# Fitting a helical minibinder to a thiol-disulfide oxidoreductase

A protein surface that mixes nonpolar side chains with charged and polar ones sets a binder a difficult problem. Covering the nonpolar atoms is favorable, but any polar group stripped of water in the process needs a new partner. The site considered here, on a thiol-disulfide oxidoreductase from Bdellovibrionales, is such a surface, assembled from helices, strands and loops.

The target sequence, which may be one domain of the protein: MEKPKSTSHSGITVYYDGLCQLCSREIAHYRKLEGAENIAFVDITSSGFDANTEGLDPHKIHKSLHVRDSEGQIFTGVEAFIVIWTQLRSLKKIVPFVSFAPVKKTLEAGYFLFAKIRPLLPRKKCSDSPYCKT

The starting design, a minibinder of 92 residues: SEEERRRMRRLILFILESLAREAEDPAEINEAIRKVRELMRDERVSFIEFLERVLELLEELKETGDFSKDVKSSLKVLIFIVRSDLRRELRQ

Here is the predicted structure of the unmutated complex.
Amino acid sequence: MEKPKSTSHSGITVYYDGLCQLCSREIAHYRKLEGAENIAFVDITSSGFDANTEGLDPHKIHKSLHVRDSEGQIFTGVEAFIVIWTQLRSLKKIVPFVSFAPVKKTLEAGYFLFAKIRPLLPRKKCSDSPYCKT
Amino acid sequence: SEEERRRMRRLILFILESLAREAEDPAEINEAIRKVRELMRDERVSFIEFLERVLELLEELKETGDFSKDVKSSLKVLIFIVRSDLRRELRQ
């Protein structure tokens, strides 16, 4: 697939769930920040997305945020957010604090709880569209 | 700027020291810390060379160290941060 025509040069690729309202809101916020031009945002719920072609596990991709750097390394969960924040100028300032091991562990515990309650959160419905085969 | 470069050097050291306190056997992390401090004191080492040497140390530490998943994950993130800054310096 020739979709990524502009290599994200020194950038990263963020794989997010476009049907998750909370996740979509967070991504929309990041798009507005300085540094977002170095981030390729990929909606894993789009018709063109194939996890296997991207080298990602189809079973895990929808369970947590995934971020790929320019070297191909995959980061998930809290670490994926830290990688994103490193690219966003206004948020890079918090990276030292959140990278401190006790703080990072606390955030990981919080993200684990979020992941367990995430299925209970509102999702965008596909069945309201004649183009959707739900 | 030179202030951002000083902060980056201190950040690397701060994170490594944090990981050494977390690890069950911090011997290899402490050796890496010693090498980073030595590089920081050597005025002949440019910032780009510092980042290159640190990146090599961190990648070796991640590959050869017998660390918990949490410590290895933190090393992976630190490697990303260092590589990101190195790439920025090389663009100038």

Every structure and outcome here comes from computation, and none from a laboratory measurement. Each trial makes one or two mutations in the incumbent, the best binder so far, and is judged against it.

## Binder helices 1 and 4

Trial 1 combines S74A and D85I, both in helix 4, and is predicted to weaken binding. Each mutation replaces a polar side chain with a nonpolar one. Neither the start nor the variant can be placed reliably on the target, so there are no contacts to explain the difference. The start remains the incumbent.

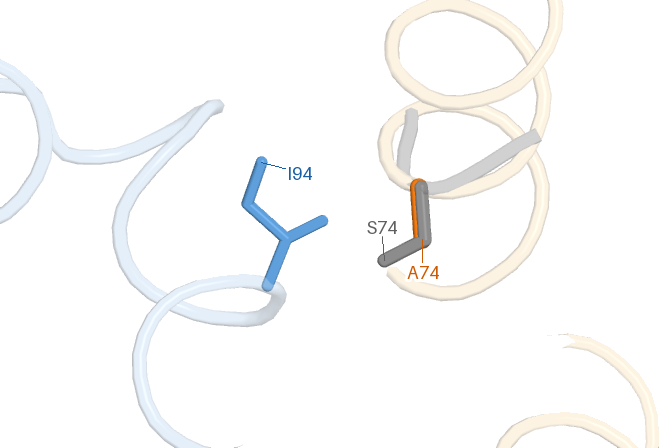
S74A near target I94, with the old binder laid onto the new pose, the old side chain in gray, the new one in orange and the target residue in blue. Dashes in these pictures mark polar contacts in a single prediction; only those that persist from model to model count as bonds in the text.

Trial 2 pairs S18Q in helix 1 with S73N in helix 4, and is predicted to stabilize the complex. The binder now takes up a credible position, with its N73 resting against target E79 and its Q18 grazing target S99, F100 and A101. Both amides reach farther than serine while staying polar, which may suit a partly exposed surface, though neither mutation can be credited alone. Both are carried forward.

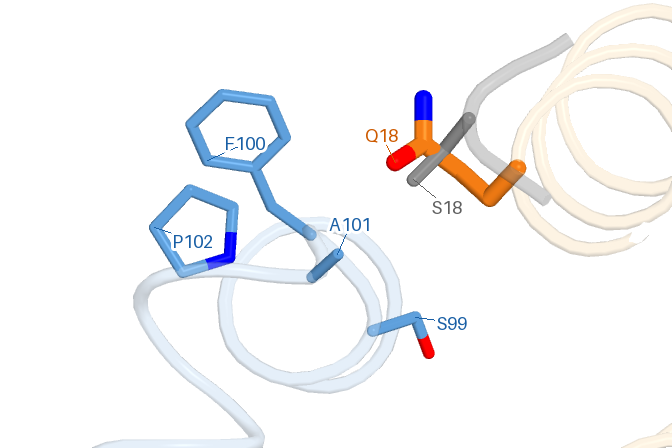
S18Q beside target S99, F100, A101 and P102.

In trial 3, Q18Y in helix 1 and R87L in helix 4 are predicted to weaken binding greatly. In the incumbent, binder R87 hydrogen-bonds to S70 and forms a salt bridge with E71, both in a target loop. Leucine can do neither, and tyrosine puts a bulky ring where binder Q18 only skims the surface. Either change could be why the variant has no dependable placement, and both are dropped.

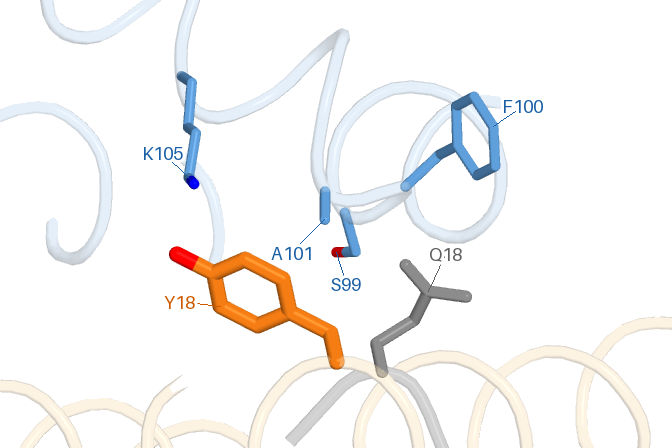
Q18Y with target S99, F100, A101 and K105.

Trial 4 makes F80L alone, in helix 4, and is predicted to destabilize the complex severely. Binder F80 lies against I12 and D69 on the target's strands and against V83, T86 and Q87 on a target helix. With leucine there, the binder's position becomes uncertain. Since leucine is also hydrophobic, the likely inference is that this spot needs the breadth and flatness of the ring. F80 stays.

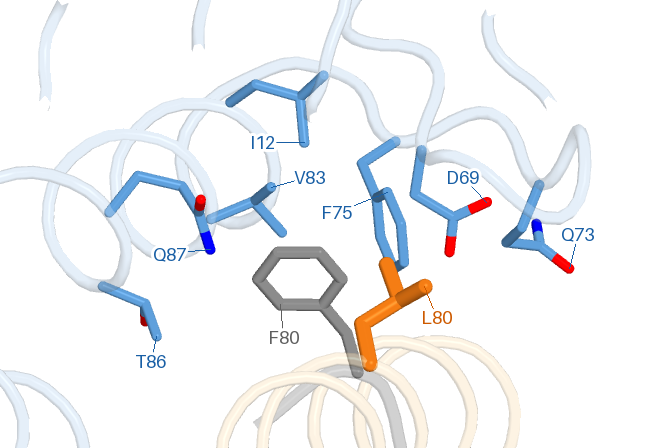
F80L among target I12, D69, F75, V83, T86 and Q87, with the variant laid onto the earlier design's pose.

Q18Y returns in trial 5, now with S84N in helix 4, and the pair is predicted to weaken binding sharply. Binder S84 hydrogen-bonds to target Q87 in the incumbent. Asparagine can also form hydrogen bonds, but at a different reach and angle, and it is less comfortable in a helix. The variant yields no trustworthy arrangement, so its effect cannot be separated from that of the tyrosine. Neither is kept.

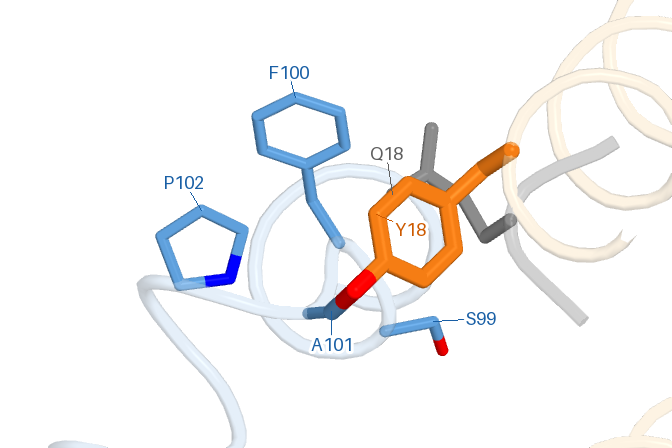
Q18Y next to target S99, F100, A101 and P102.

## Along the face of helix 4

Trial 6, S74M, is predicted to strengthen binding greatly. The binder's serine hydrogen-bonds to target K104, whereas methionine lies against both K104 and target I82. Nearby, binder V77 gains contact with target V83, and binder I81 takes over from binder F80 in touching target T86.

Lysine has a long hydrocarbon stem beneath its charge, so beside an isoleucine it can offer a nonpolar surface. Covering that surface with a flexible methionine is plausibly worth more than a hydrogen bond that water could also supply. This variant becomes the incumbent.

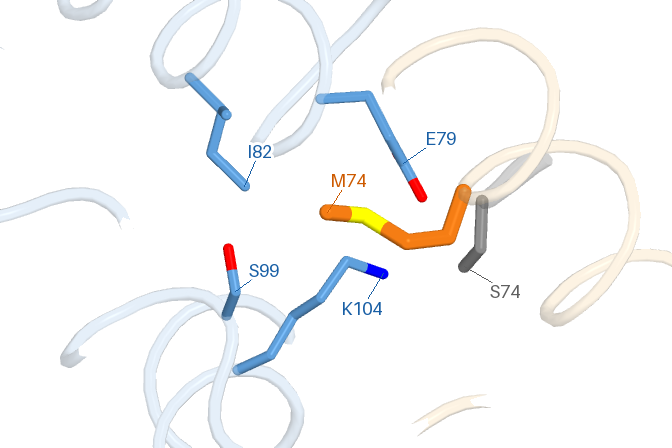
S74M with target E79, I82, S99 and K104.

Trial 7 introduces K76R, which is predicted to destabilize the complex. The binder's lysine only brushes target Q73 and F75. Arginine hydrogen-bonds to target Q73 and the backbone of target I74, and leans on target F75. These richer contacts do not explain the loss. Ordering and dehydrating the arginine may cost more than its new bonds return, and the incumbent keeps its lysine.

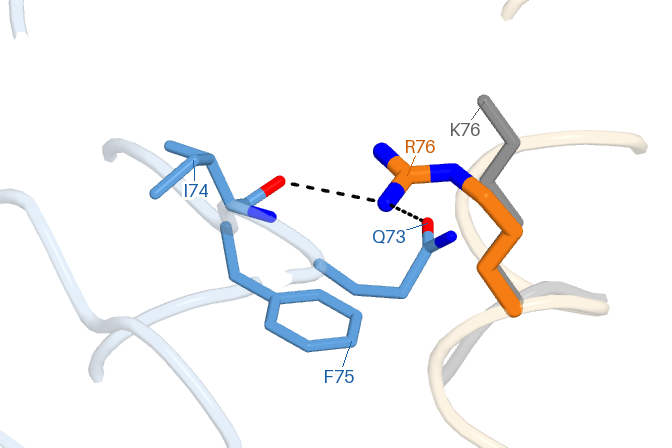
K76R alongside target Q73, I74 and F75.

With R87E, trial 8 is predicted to weaken binding by a wide margin. The binder's arginine supplies a hydrogen bond to target S70 and a salt bridge to target E71, while glutamate brings a negative charge close to E71. Because this mutation stands alone, it is good evidence that the loop prefers a positive neighbor to a negative one. R87 is retained.

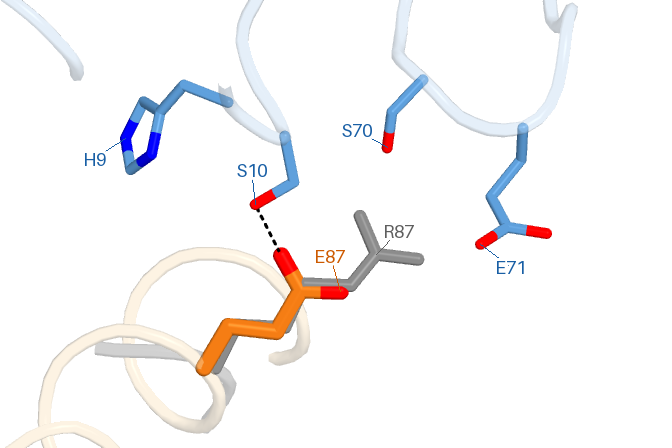
R87E facing target H9, S10, S70 and E71.

Trial 9 joins N73H to V77L and is predicted to destabilize the complex heavily. In the incumbent, binder N73 touches target E79, and binder V77 sits against target F75, E79 and V83. Both replacements are larger and lie about one helical turn apart, so they may crowd the same patch. The variant cannot be positioned with confidence, which leaves that idea unconfirmed, and the pair is discarded.

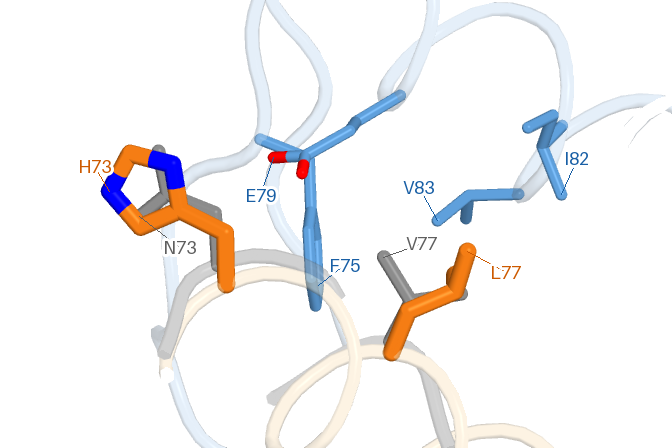
V77L and N73H against target F75, E79, I82 and V83.

F80N, in trial 10, is predicted to weaken binding drastically. In this incumbent the binder's ring contacts target I12, D69, F75, V83 and Q87, and with a small polar amide in its place no convincing complex emerges. Leucine preserves the hydrophobicity and asparagine does not, yet both fare far worse than phenylalanine. What they both lack is a large aromatic surface, which is probably what matters. F80 again stays.

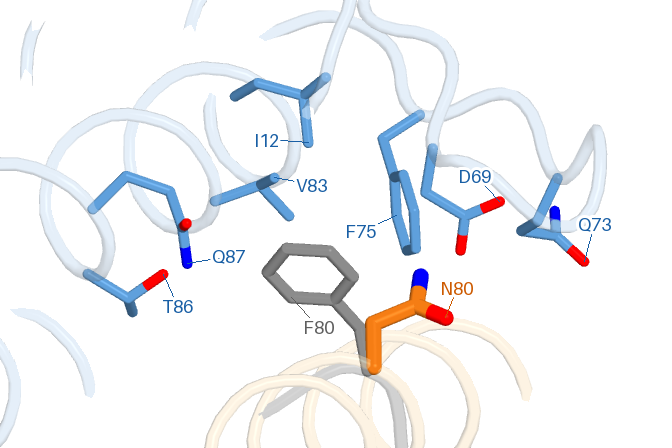
F80N amid target I12, D69, F75, V83 and Q87, with the variant superimposed on the earlier design's pose.

In trial 11, N73Q together with R88L is predicted to destabilize the complex greatly. Binder R88 sits near the like charge of target K92, so removing it might seem helpful, and glutamine merely lengthens the binder amide that meets target E79. Yet the variant loses its well-defined placement. The old contacts do not account for this or show which mutation is responsible, and the incumbent stands.

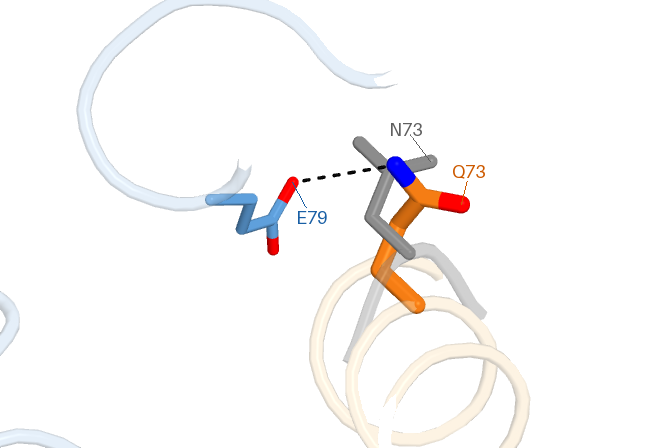
N73Q beside target E79.

## Helix 1 and the surface around target F100

Trial 12 makes L11T and R21Y, both in helix 1, and is predicted to strengthen binding. Binder L11 touches target V95 and P96, while the smaller threonine keeps only P96. Binder R21 hardly reaches target F100, while tyrosine settles against target A101.

Helix 4 adjusts as well: binder K76 now rests on target Q73, binder V77 trades target V83 for I82, and binder F80 regains target T86. The benefit may come from the tyrosine's packing or from this wider reseating, and the two mutations are not separated. Both pass into the new incumbent.

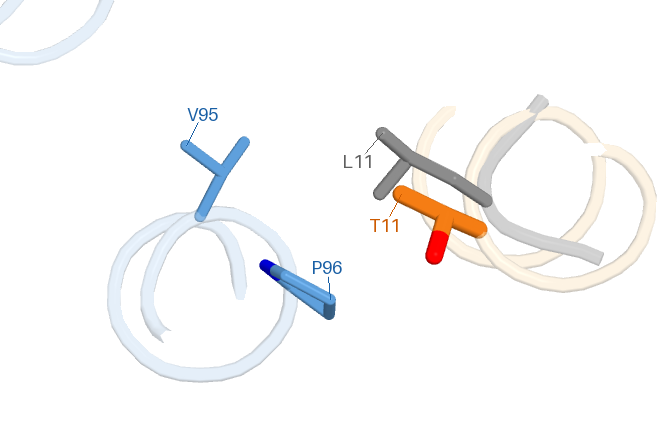
L11T near target V95 and P96.

Trial 13 tests Q18Y by itself, and it is predicted to weaken binding severely. By now binder Q18 lies against target F100 and hydrogen-bonds to the backbone of target A101. Tyrosine instead touches target A101 and K104 and hydrogen-bonds to target K104 and E108, while binder E22 loses its contact with A101.

Bonds to mobile, charged side chains may be a poor exchange for a bond to the backbone and a snug fit at F100. The result also suggests that Q18Y contributes to the losses in trials 3 and 5, without clearing its companions there. Glutamine is kept.

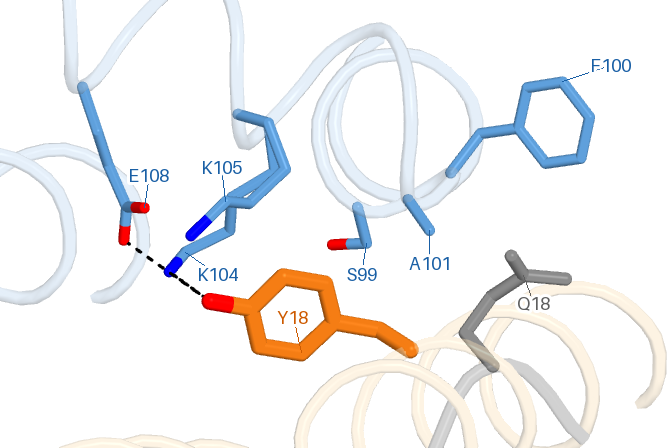
Q18Y among target F100, A101, K104, K105 and E108.

## The charged borders and neighboring patches

Trial 14 brings N73L and M74D into helix 4 and is predicted to destabilize the complex. Leucine meets target E79 more fully than binder N73, which now only grazes it. Aspartate forms a salt bridge with target K104, but it gives up methionine's packing against target I82 and sits near the negative charge of target E79. Binder E22 also loses its salt bridge to target K105. The new ion pair probably fails to repay these costs, although the leucine may share the blame. Neither mutation is adopted.

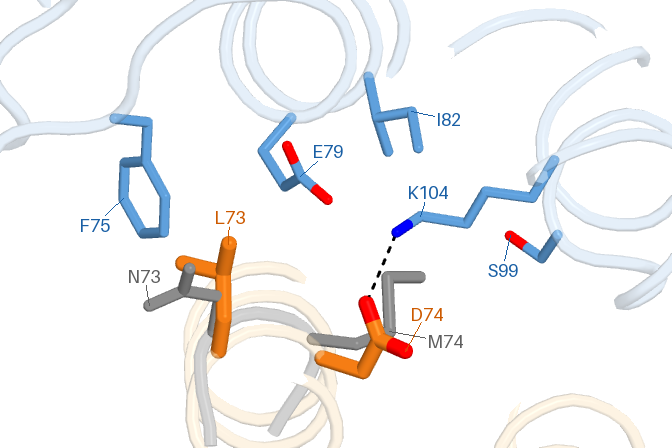
M74D and N73L with target F75, E79, I82, S99 and K104.

Trial 15, D70E in helix 4, is predicted to leave binding essentially unchanged. The binder's aspartate scarcely reaches target K105. The longer glutamate forms a salt bridge with it, but also approaches target E108. Attraction and repulsion may roughly cancel, and the incumbent keeps D70.

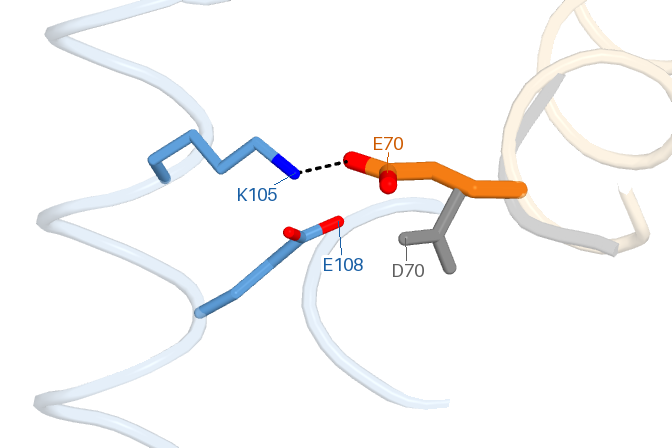
D70E near target K105 and E108.

In trial 16, E59R in helix 3 is predicted to leave the complex about as stable as before. The binder's glutamate has no consistent partner, whereas arginine forms a salt bridge with target E71. Binder R83 gains salt bridges to target D69 and E71, while binder R87 loses its own to E71 and picks up contact with target S10. The arginines seem to be sharing out one acidic patch with little net benefit, so the mutation is not carried forward.

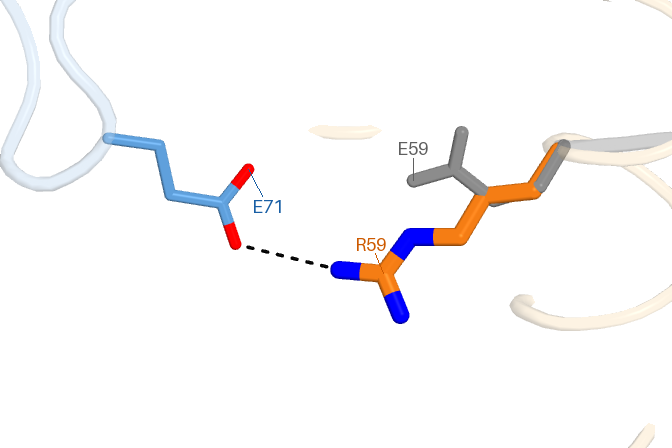
E59R facing target E71.

Trial 17 couples F14L in helix 1 with N73H in helix 4, and is predicted to weaken binding greatly. Binder F14 covers target P96 and F100, both natural partners for an aromatic ring, and leucine makes no lasting contact with the target. Histidine does rest against target E79, but other contacts go: binder Y21 leaves target A101, binder E22 loses its salt bridge to target K105, and binder M74 leaves target I82. Loss of the ring may loosen helix 1, but N73H also appears in the large loss of trial 9, so the cause stays open. The incumbent is unchanged.

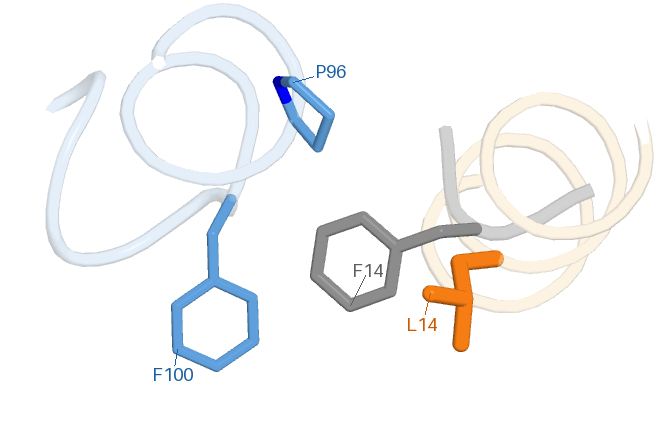
F14L beside target P96 and F100.

D85H in helix 4, the mutation of trial 18, is predicted to destabilize the complex. The binder's aspartate forms a salt bridge with target K92. Histidine, mostly uncharged at neutral pH, finds no regular partner, and binder E22 slips away from target A101. The acid may be useful both for pairing with K92 and for offsetting the nearby positive charge of binder R88. D85 stays.

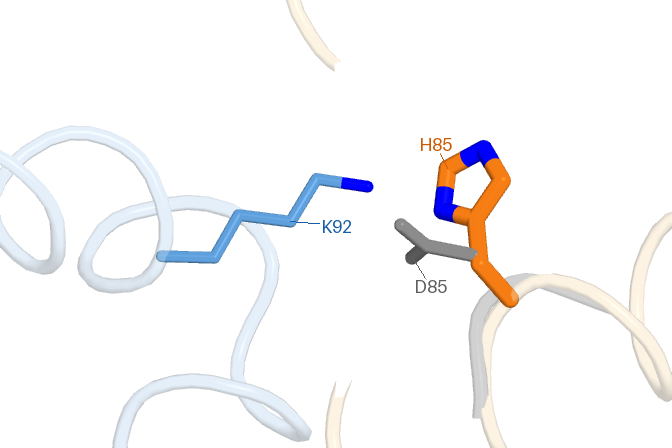
D85H next to target K92.

## The whole interface

The best design is the incumbent from trial 12, which carries L11T, S18Q, R21Y, S73N and S74M. Its interface is modelled with confidence, and it is predicted to bind far more strongly than the start.

Its sequence: SEEERRRMRRTILFILEQLAYEAEDPAEINEAIRKVRELMRDERVSFIEFLERVLELLEELKETGDFSKDVKNMLKVLIFIVRSDLRRELRQ

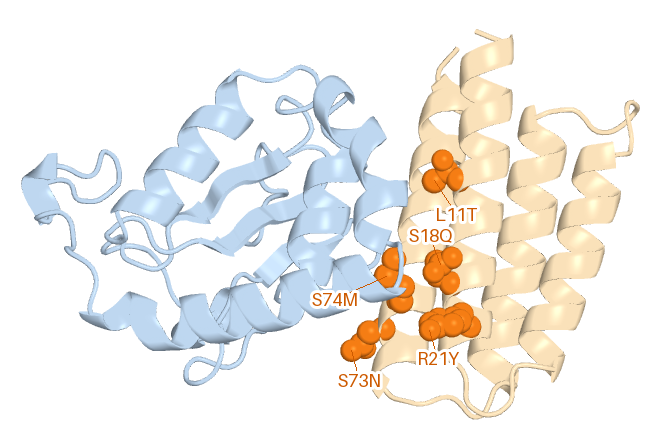
The final complex, with the target in pale blue, the binder in pale orange and the side chains that differ from the start as orange spheres.

The predictions favor a nonpolar ridge along binder helix 4. Position 80 calls for a broad aromatic ring across target I12, D69, V83, T86 and Q87, and position 74 for a long nonpolar side chain such as methionine against target I82 and K104. Between them, binder V77 fits against target F75, E79 and I82. Beyond this ridge, the favored charges complement the target's: arginine at binder position 87 for target S70 and E71, and aspartate at binder position 85 for target K92. Binder S84 adds a hydrogen bond to target Q87.

On helix 1, the predictions favor glutamine at position 18, where it reaches target F100 and the backbone of A101. Around it, binder T11, F14, I15 and Y21 cover the target's stretch from P96 to A101, and binder E22 pairs with target K105. The preferences at binder positions 11, 14, 21, 73, 77 and 84 are less certain, because they rest on paired mutations.

The changes to avoid in the binder, on these predictions, are a smaller nonaromatic residue at 80, tyrosine at 18, an acid at 87 and probably at 74, histidine at 85, and arginine at 76. Extra salt bridges from positions 59 and 70 bring no predicted gain. This target appears to reward close-fitting packing, with polar groups placed to suit all of their neighbors, more than it rewards additional polar bonds.